Client: I want to understand the surface of the target that this binder covers, and which side chains suit it. The target is the ribonuclease P protein component from an Oceanospirillaceae bacterium, possibly one domain of it, and the binder is a nanobody.
Target sequence: MSGYSYPKQLRLLTGRDYNQVFSHSQFKVSGPLGVFIATPNSLSHPRLGFVIAKKKVKLAVDRNRIKRVMRDNYRLNQHKLPSVDIVFIARPGLGTKENLAITKFCNYAWHKLSEQHKKALKSDKHD
Starting nanobody sequence: QVQLVESGGGLVQAGGSLRLSCAASGNTDDVDLHGWYRQTPGSQRELVATIIEDDSDEAGNTNYVDSVKGRFTISGDNAKNTVYLQMSSLKPEDTAVYYCNLVGIDLLDLEALAYWGQGTQVTVSS

Here is the predicted structure of the unmutated complex.
């Protein structure tokens, strides 16, 4: 049974995992706050990683706040996600956004990623 | 339109040290994962180390292939758009052309981006 914690096994742990997602992403959700990209993994659960560069969000306090808000939302909603590795990539301006805007975008993204994954499974069965 | 220039390679005796640099120029807004790869003649490029361009408080921000763990350190200087590979306790097996690499995603069309340098030779004599 998946918990709502954000333990080590739910995190992307290696640059190889990030590279796989960047180079072979199958699922993408874009919005004004940022982009989620994802690729299927061989685990029994999703994983989430962040790329919130200093060039996109200048202040460390904002980068840490955004990660905390997104981790909390992910923890509560991970059961809705398929087994995909997900990377969030910040757009400029994210640092000024309120927590509610961030959680609304996360909720939208989880739904869209799940839709895209379901569509990909149906396409693979015909191929 | 990203251009990568590696430097710092050369000839060194076993047990020695080198510091490789990878300077990026151009618009790097959409690239976030830096890597060092190496290649010997007749082989495919192999991953050596990666670093993610963010201030993650997670231990996974850097990663290394097992054969270099404890000997090589990857680091970045965002102000200079430069990534470094500090290599110590070098072995003849580390002899290769070292390439730096940047990957990301184009935030307009969501296409994968990958850029490679031209490589810098590292030769470790026994």
């Amino acid at each position: 049974m998946s918990g709502y914690s954000y333990p080590k096994q739910l995190r992307l742990l290696t640059g190889r995992d990030y590279n796989q997602v960047f180079s072979h992403s199958q699922f993408k959700v874009s919005g004004p706050l940022g982009v989620f990209i994802a690729t299927p993994n061989s685990l029994s659960h999703p994983r989430l990683g962040f790329v919130i560069a200093k060039k996109k969000v200048k202040l460390a306090v904002d980068r840490n706040r955004i990660k905390r808000v997104m981790r909390d939302n992910y923890r509560l909603n991970q059961h809705k996600l398929p087994s995909v590795d997900i990377v969030f990539i910040a757009r400029p301006g994210l640092g000024t956004k309120e927590n509610l805007a961030i959680t609304k975008f996360c909720n939208y993204a989880w739904h869209k990623l799940s839709e895209q994954h379901k569509k990909a499974l149906k396409s693979d069965k015909h191929d | 339109q990203v251009q990568l220039v590696e430097s710092g390679g050369g000839l060194v005796q076993a047990g020695g040290s080198l510091r490789l640099s990878c300077a990026a120029s151009g618009n790097t807004d959409d690239v976030d994962l830096h890597g060092w790869y190496r290649q010997t003649p007749g082989s495919q490029r192999e991953l050596v180390a990666t670093i993610i361009e963010d201030d993650s408080d997670e231990a996974g921000n850097t990663n290394y292939v097992d054969s270099v763990k404890g000997r090589f350190t990857i680091s970045g200087d965002n102000a200079k758009n430069t990534v470094y590979l500090q290599m110590s306790s070098l072995k003849p097996e580390d002899t290769a052309v070292y390439y730096c690499n940047l990957v990301g995603i184009d935030l307009l069309d969501l296409e994968a981006l990958a850029y490679w340098g031209q490589g810098t030779q590292v030769t470790v004599s026994s």
What does the nanobody sit on?

Consultant: It sits on a patch with two characters. One part is greasy: Tyr18 and Phe22 on a helix, with Val35, Val51 and Ile89 on nearby strands. The other is strongly positive: Lys55, Lys56, Arg63 and Arg71. In the nanobody, the backbone of CDR1 hydrogen-bonds to Lys55 and Lys56. CDR2 brings acids, with Glu53 paired to Lys55, Asp55 to Arg63 and Glu58 to Arg71. CDR3 lays Val103, Ile105, Leu107 and Leu110 over the greasy part. Numbers simply count along each chain, not by an antibody scheme. Every structure and outcome we discuss is a computed prediction; none comes from an assay.

Client: Start with Ser56Asp in CDR2 together with Val103Lys in CDR3. How does the pair alter the interaction?

Consultant: The interaction is predicted to be enhanced, so this design becomes the reference. Ser56 has no steady partner on the target, whereas Asp56 forms a salt bridge with Arg63. Val103 rests on Phe22; Lys103 keeps that contact and adds a hydrogen bond to Asn19. An acid facing a positive residue and a polar group reaching Asn19 plausibly both help, but the two edits arrive together, so neither can claim the gain.

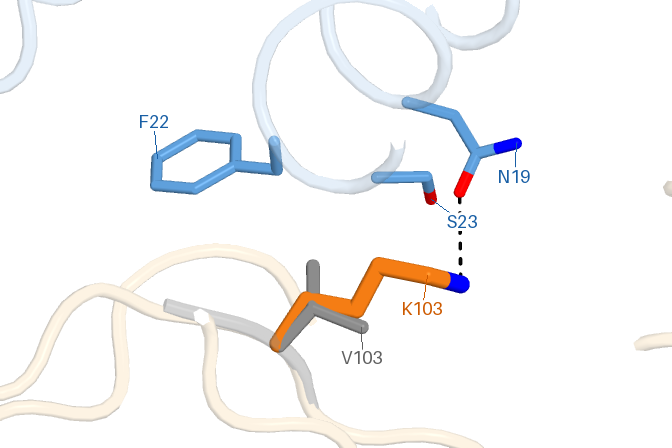
Close-up of Val103Lys, with the old side chain in gray, the new one in orange and the target's Asn19, Phe22 and Ser23 in blue. Each close-up shows one of several predicted models, with close polar atoms joined by dashes; some don't hold up in repeat predictions, and the text doesn't count them.

Client: Before I put Leu110Arg, near the end of CDR3, on the order sheet, tell me: does it hurt binding to the target?

Consultant: Yes, the model expects binding to suffer badly, and the reference stays. Leu110 lies against the target's Ser30 and Val35. Arg110 keeps the backbone hydrogen bond to Lys28 but loses Val35 and brings its positive charge near Arg91. New salt bridges form elsewhere, from Asp32, Asp56 and Glu58, yet they don't rescue the design. The likely reason is a charged side chain replacing a greasy one beside a residue of like charge.

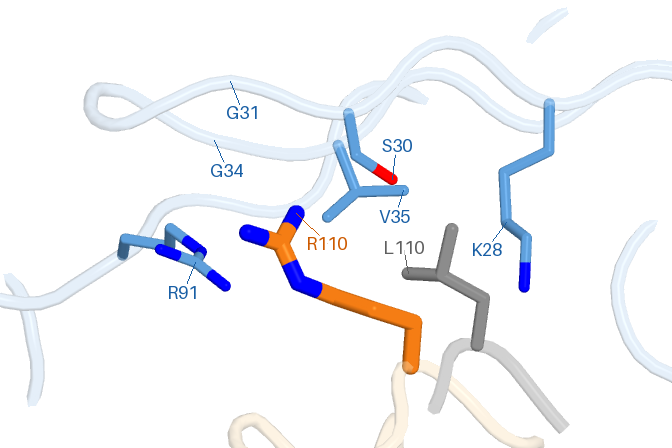
Close-up of Leu110Arg, with the target's Lys28, Ser30, Gly31, Gly34, Val35 and Arg91.

Client: Next, two CDR2 edits at once, Glu53Gln and Asp56Val. Characterise the binding outcome.

Consultant: Severely impaired, by prediction, so the reference is unchanged. It has Glu53 paired with Lys55 and Asp56 with Arg63. Both edits remove a negative charge, and the model can't place either new side chain reliably. Losing two acids in front of a positive surface is a reasonable explanation, though the design can't say which loss matters more.

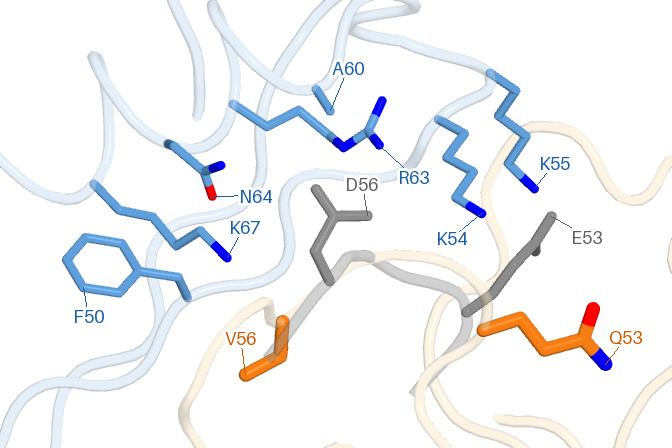
Close-up of Asp56Val and Glu53Gln, laid onto the earlier design's pose, with the target's Phe50, Lys54, Lys55, Ala60, Arg63, Asn64 and Lys67.

Client: Does the Lys103Ala design retain less affinity for the target than the reference?

Consultant: Yes, it is predicted to retain less, and it isn't carried forward. Lys103 hydrogen-bonds to Asn19 and lies along Asn19 and Phe22. Ala103 only grazes Phe22. Alanine is probably too short, and has no polar group to offer Asn19. As a single edit, this supports lysine over alanine here, though it doesn't test the original valine.

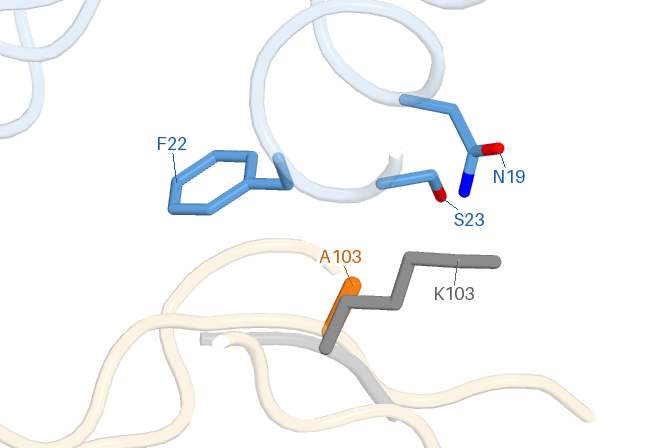
Close-up of Lys103Ala, with the target's Asn19, Phe22 and Ser23.

Client: What verdict would you give Val31Gln, in CDR1?

Consultant: Unfavourable; predicted binding drops sharply, and the reference stands. Val31's backbone hydrogen-bonds to Lys55, whereas Gln31 makes only a glancing contact with that lysine. The lost bond fits the result, but the contacts don't show why a polar side chain would cost so much here.

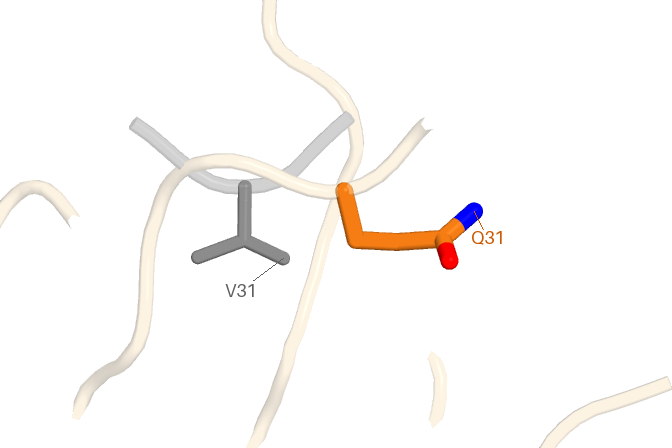
Close-up of Val31Gln, with no target residue close enough to be drawn.

Client: Should Val31Arg with Gly104Ser, the latter in CDR3, go into the affinity-maturation round?

Consultant: No; the pair seems to undermine binding heavily in the model, so we keep the reference. Arg31 retains the backbone hydrogen bond to Lys55, so that bond alone doesn't secure binding. Gly104 grazes Phe22, while Ser104 grazes Lys56 instead. The whole nanobody shifts, and Asp32 leaves Val51 as Leu33 leaves Tyr18. Adding positive charge near Lys55 may be unhelpful, but the edits can't be separated.

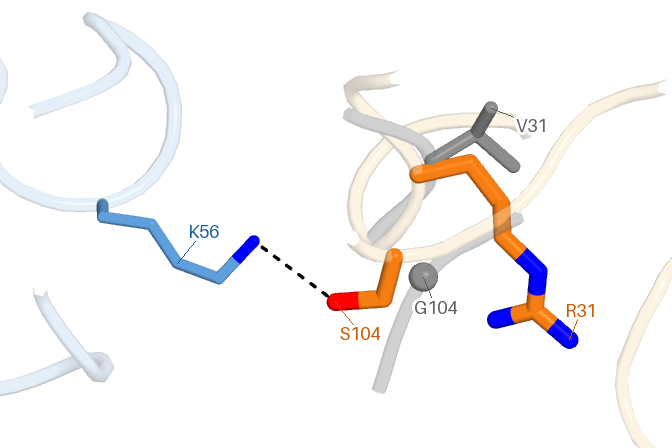
Close-up of Val31Arg and Gly104Ser, with the old binder laid onto the new pose and the target's Lys56.

Client: How does Gly104Leu alter the interaction between binder and target?

Consultant: It leaves the predicted interaction essentially unaltered, so the reference remains. Leu104, like Gly104, only skims Phe22, so the extra bulk finds little to hold. Around it, Asp32 gains contact with Phe22 and Ile89, while Asp29's backbone bond to Lys56 and Glu53's salt bridge with Lys55 disappear. Those changes may roughly cancel.

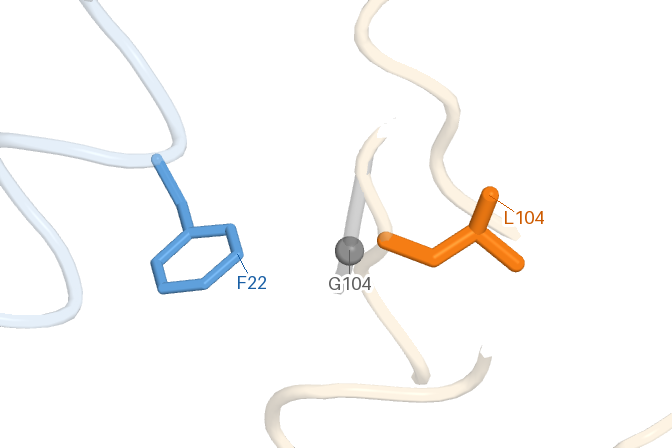
Close-up of Gly104Leu, with the target's Phe22.

Client: Before I put Asp55Gln, in CDR2, on the order sheet: does it hurt binding?

Consultant: No, it is predicted to help, and it becomes the reference. In the previous reference Asp55 forms a salt bridge with Lys67. Gln55 gives that up, and its side chain hydrogen-bonds to the backbone of the target's Ile52. Next door, Asp54 now lies against Lys54 and hydrogen-bonds to the backbones of Lys54 and Lys55. Glu53 loses its salt bridge with Lys55. My inference is that a neutral polar side chain suits the exposed backbone here better than another acid.

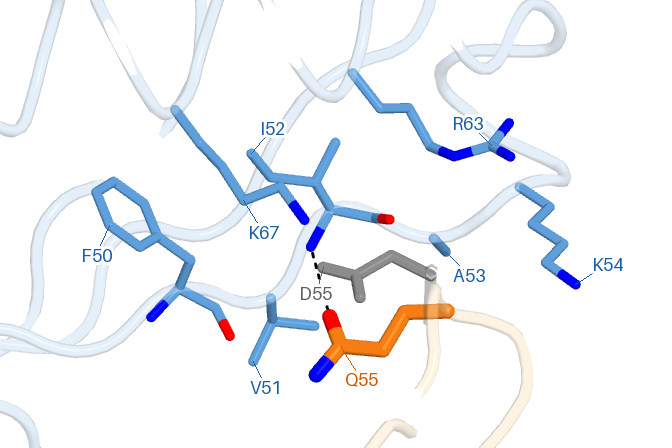
Close-up of Asp55Gln, with the target's Phe50, Val51, Ile52, Ala53, Lys54, Arg63 and Lys67.

Client: Characterise the binding outcome of Ile105Val, in the middle of CDR3.

Consultant: Impaired, according to the prediction, so it is dropped. Ile105 sits among the target's Phe22, Ile37 and Ile89, and Val105 touches the same three. The list of contacts therefore doesn't explain the loss. Valine is smaller, so it may simply fill the greasy site less well.

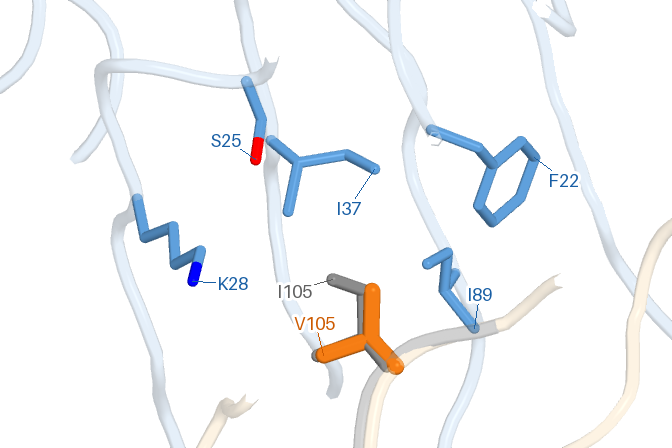
Close-up of Ile105Val, with the target's Phe22, Ser25, Lys28, Ile37 and Ile89.

Client: Now three edits together: Asp54Glu and Asp56Arg in CDR2, with Leu107Tyr in CDR3. Does this design retain less affinity than the reference?

Consultant: Yes, far less by prediction, and the reference is kept. Glu54 touches Ala53 but loses Asp54's hydrogen bonds to the target backbone. Arg56 has no steady partner, where Asp56 bridges Arg63 and Lys67. Tyr107 also finds none, where Leu107 lies on Val35 and Arg91. Placing arginine before two positive residues is the plainest suspect, but three edits share the result.

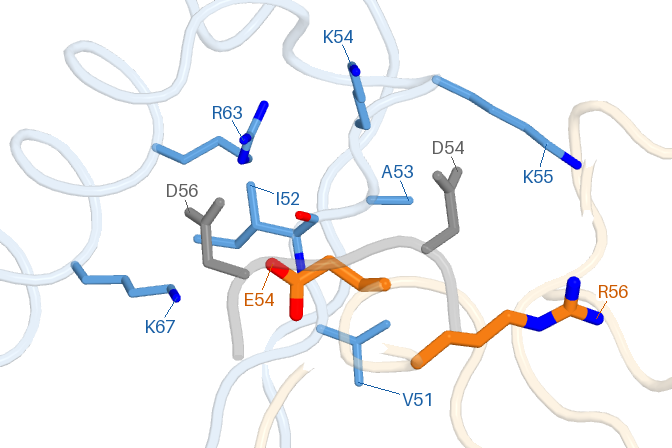
Close-up of Asp54Glu and Asp56Arg, with the target's Val51, Ile52, Ala53, Lys54, Lys55, Arg63 and Lys67.

Client: What verdict would you give Ile52Phe, in CDR2, combined with Leu107Tyr?

Consultant: Unfavourable; binding is predicted to fall steeply, and the reference holds. Phe52 keeps Ile52's contacts with Tyr18 and Val51 and adds Phe22. Tyr107 reaches Ser30 and Val35 but loses Arg91, including the backbone hydrogen bond. Elsewhere, Tyr37 drops its hydrogen bond to Asn19 and Glu58 its salt bridge with Arg71, while Asp32, Glu53 and Asp66 gain salt bridges. The larger aromatics may disturb the fit, but which one is at fault stays open.

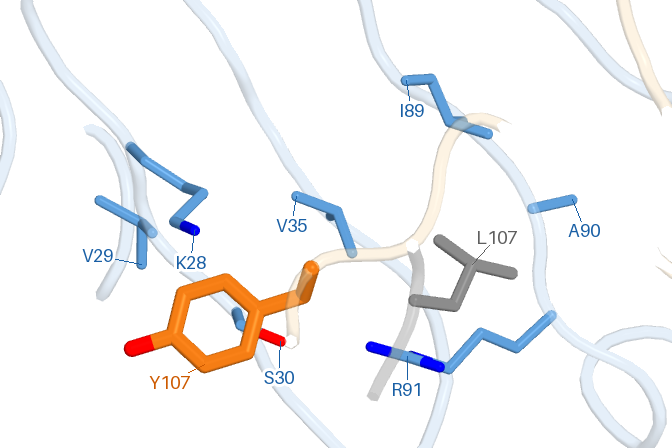
Close-up of Leu107Tyr, with the target's Lys28, Val29, Ser30, Val35, Ile89, Ala90 and Arg91.

Client: Should Asp57Pro, also in CDR2, go into the affinity-maturation round?

Consultant: No; it seems to undermine binding severely in the model, so the reference stays. Neither Asp57 nor Pro57 has a steady contact with the target, so nothing local accounts for the drop. The losses appear in CDR3: Lys103 no longer hydrogen-bonds to Asn19, and Leu110 leaves Ser30 and Val35. Proline stiffens a backbone, which might disturb the loop, but the contacts don't prove it.

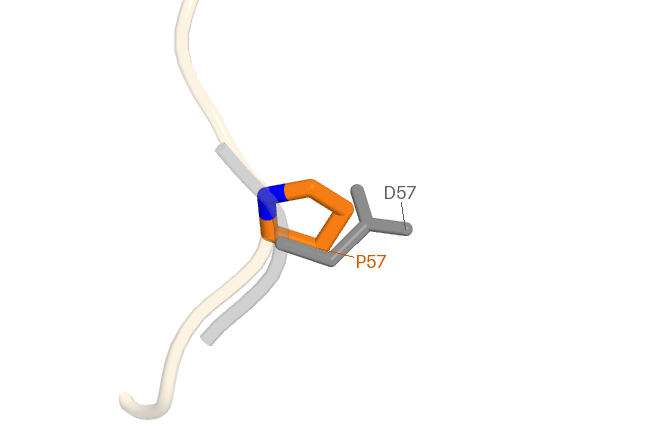
Close-up of Asp57Pro, with no target residue close enough to be drawn.

Client: Take Thr50Tyr in CDR2 with Gly104Glu and Leu107Phe in CDR3. How do they alter the interaction?

Consultant: It is predicted to be greatly diminished, and the reference is unchanged. Tyr50 looks good alone: it lies on Asn19 and Phe22 and hydrogen-bonds to Asn19's backbone, where Thr50 only brushes Gly15. But Glu104 has no steady contact, and Phe107 moves to Phe22, giving up Val35 and Arg91. The nanobody shifts as a whole. The added bulk may force that shift, though no single edit can be blamed.

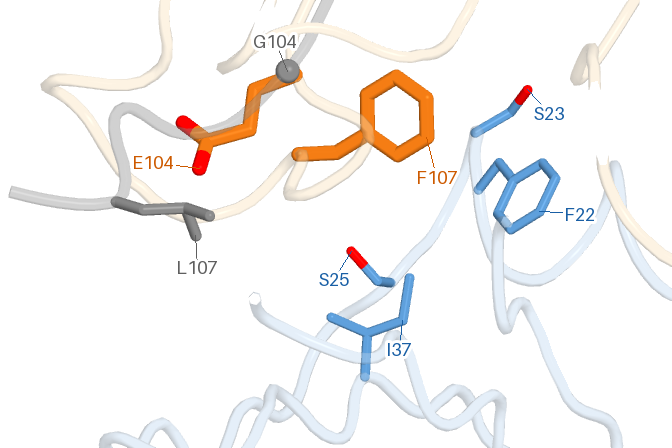
Close-up of Leu107Phe and Gly104Glu, with the old binder laid onto the new pose and the target's Phe22, Ser23, Ser25 and Ile37.

Client: Before I put Asp54Tyr on the order sheet: does it hurt binding?

Consultant: Yes, predicted binding suffers greatly, and the edit is not kept. Asp54 lies against Lys54 and hydrogen-bonds to the backbones of Lys54 and Lys55. Tyr54 has no steady contact at all, and Asp56 loses its salt bridge with Lys67. Here the edit stands alone, so the result points to Asp54 itself. A bulky, uncharged aromatic probably can't replace a small acid beside these lysines.

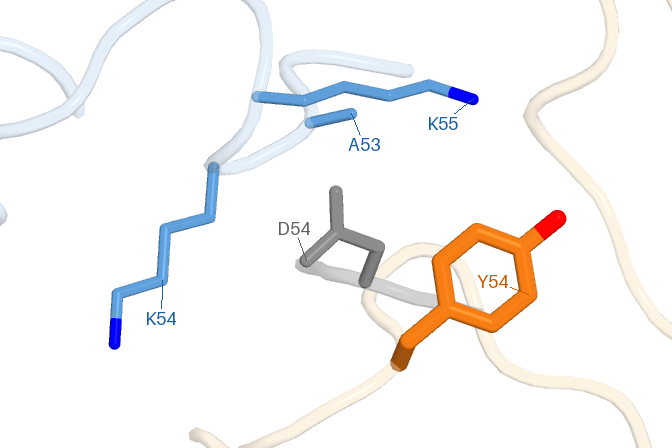
Close-up of Asp54Tyr, with the target's Ala53, Lys54 and Lys55.

Client: Characterise the binding outcome of Val31Ile in CDR1 with Asp109Thr and Ala112Asn, both towards the end of CDR3.

Consultant: Improved, by prediction, and this design becomes the reference. The clearest change is at 112: Ala112 grazes Phe22 and Lys28, while Asn112 hydrogen-bonds to Ser25 and Lys28. Ile31 touches Lys55 only lightly, as Val31 does, and position 109 has no steady contact before or after. Asp29's backbone also gains a hydrogen bond to Lys55. Asparagine's polar side chain is a plausible contributor, but the three edits aren't separated.

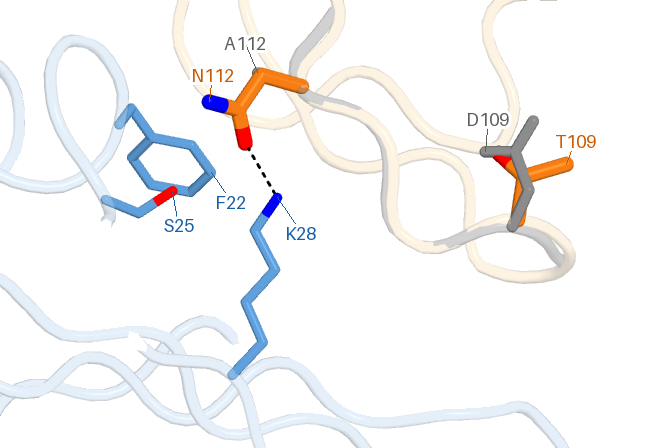
Close-up of Ala112Asn and Asp109Thr, with the target's Phe22, Ser25 and Lys28.

Client: Does the Leu107Arg design retain less affinity than the reference?

Consultant: No, it is predicted to retain about the same, so the reference stays. Arg107 keeps the backbone hydrogen bond to Arg91 but gives up Leu107's contacts with Val35 and Arg91, and its charge lies near Lys56. Ile105 also leaves Ile89, while Leu110 gains contact with Lys28. I'd have expected like charges to cost something; the contacts don't explain why the result is flat.

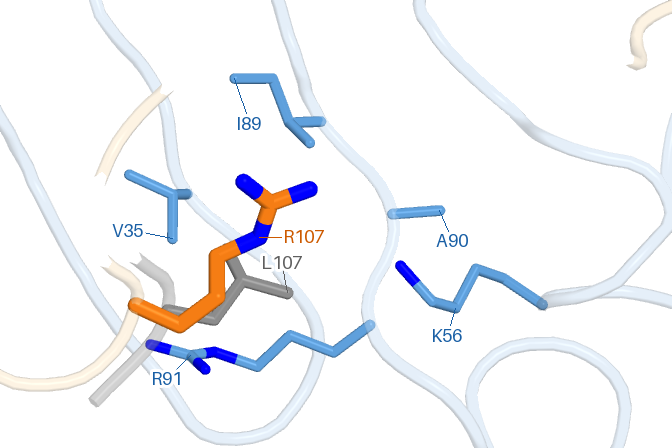
Close-up of Leu107Arg, with the target's Val35, Lys56, Ile89, Ala90 and Arg91.

Client: What verdict would you give Asp29Tyr, in CDR1?

Consultant: Neutral; predicted binding is flat, and the reference is retained. Asp29 works through its backbone, hydrogen-bonding to Lys55 and Lys56. Tyr29 keeps the bond to Lys55, loses the one to Lys56, and lies over both lysines and Pro92. The new side-chain contact may offset the lost bond.

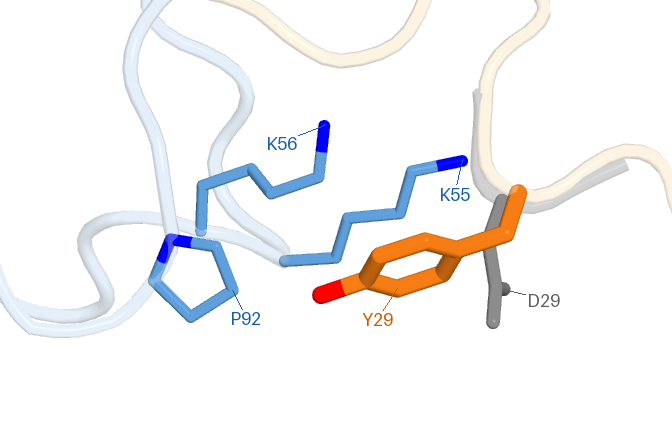
Close-up of Asp29Tyr, with the target's Lys55, Lys56 and Pro92.

Client: Which design finishes best overall?

Consultant: The one that adds Val31Ile, Asp109Thr and Ala112Asn to the earlier Ser56Asp, Val103Lys and Asp55Gln. It is predicted to bind far better than the starting design.
Final nanobody sequence: QVQLVESGGGLVQAGGSLRLSCAASGNTDDIDLHGWYRQTPGSQRELVATIIEDQDDEAGNTNYVDSVKGRFTISGDNAKNTVYLQMSSLKPEDTAVYYCNLKGIDLLTLENLAYWGQGTQVTVSS

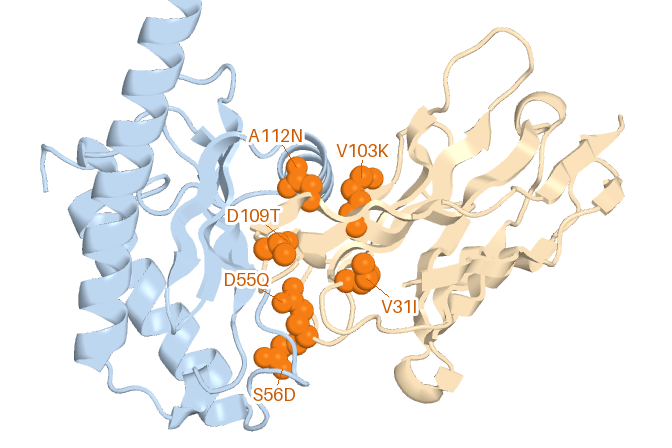
The whole final complex, with the target in pale blue, the binder in pale orange and the side chains that differ from the start as orange spheres.

Client: So what does this target want from a binder?

Consultant: The predictions favor matching its two characters separately. Over the greasy part, keep Leu110 and Ile105: arginine at 110 is costly, and even valine at 105 loses ground. Beside it, a side chain that is long and polar suits 103, where lysine reaches Asn19 and alanine falls short. Asn112 may help in a similar way at Ser25 and Lys28, though it is untested alone.

Facing the lysines and arginines, keep a small acid at 54; tyrosine there is very costly. An acid at 56 looks favorable too, since valine and arginine both appear in poor designs, but always with other edits. More acid isn't automatically better: at 55, glutamine beats aspartate. Glu53 is less certain, because its salt bridge vanishes in a design that improves.

In CDR1, position 31 seems to prefer a greasy side chain; glutamine fails alone and arginine fails in company. Position 29 tolerates tyrosine, 104 tolerates leucine and 107 tolerates arginine. Aromatics at 107 appear only in poor combinations, as do Phe52 and Tyr50, so treat those with caution rather than as settled. Finally, avoid proline at 57: a residue that touches nothing can still matter to the predicted fit.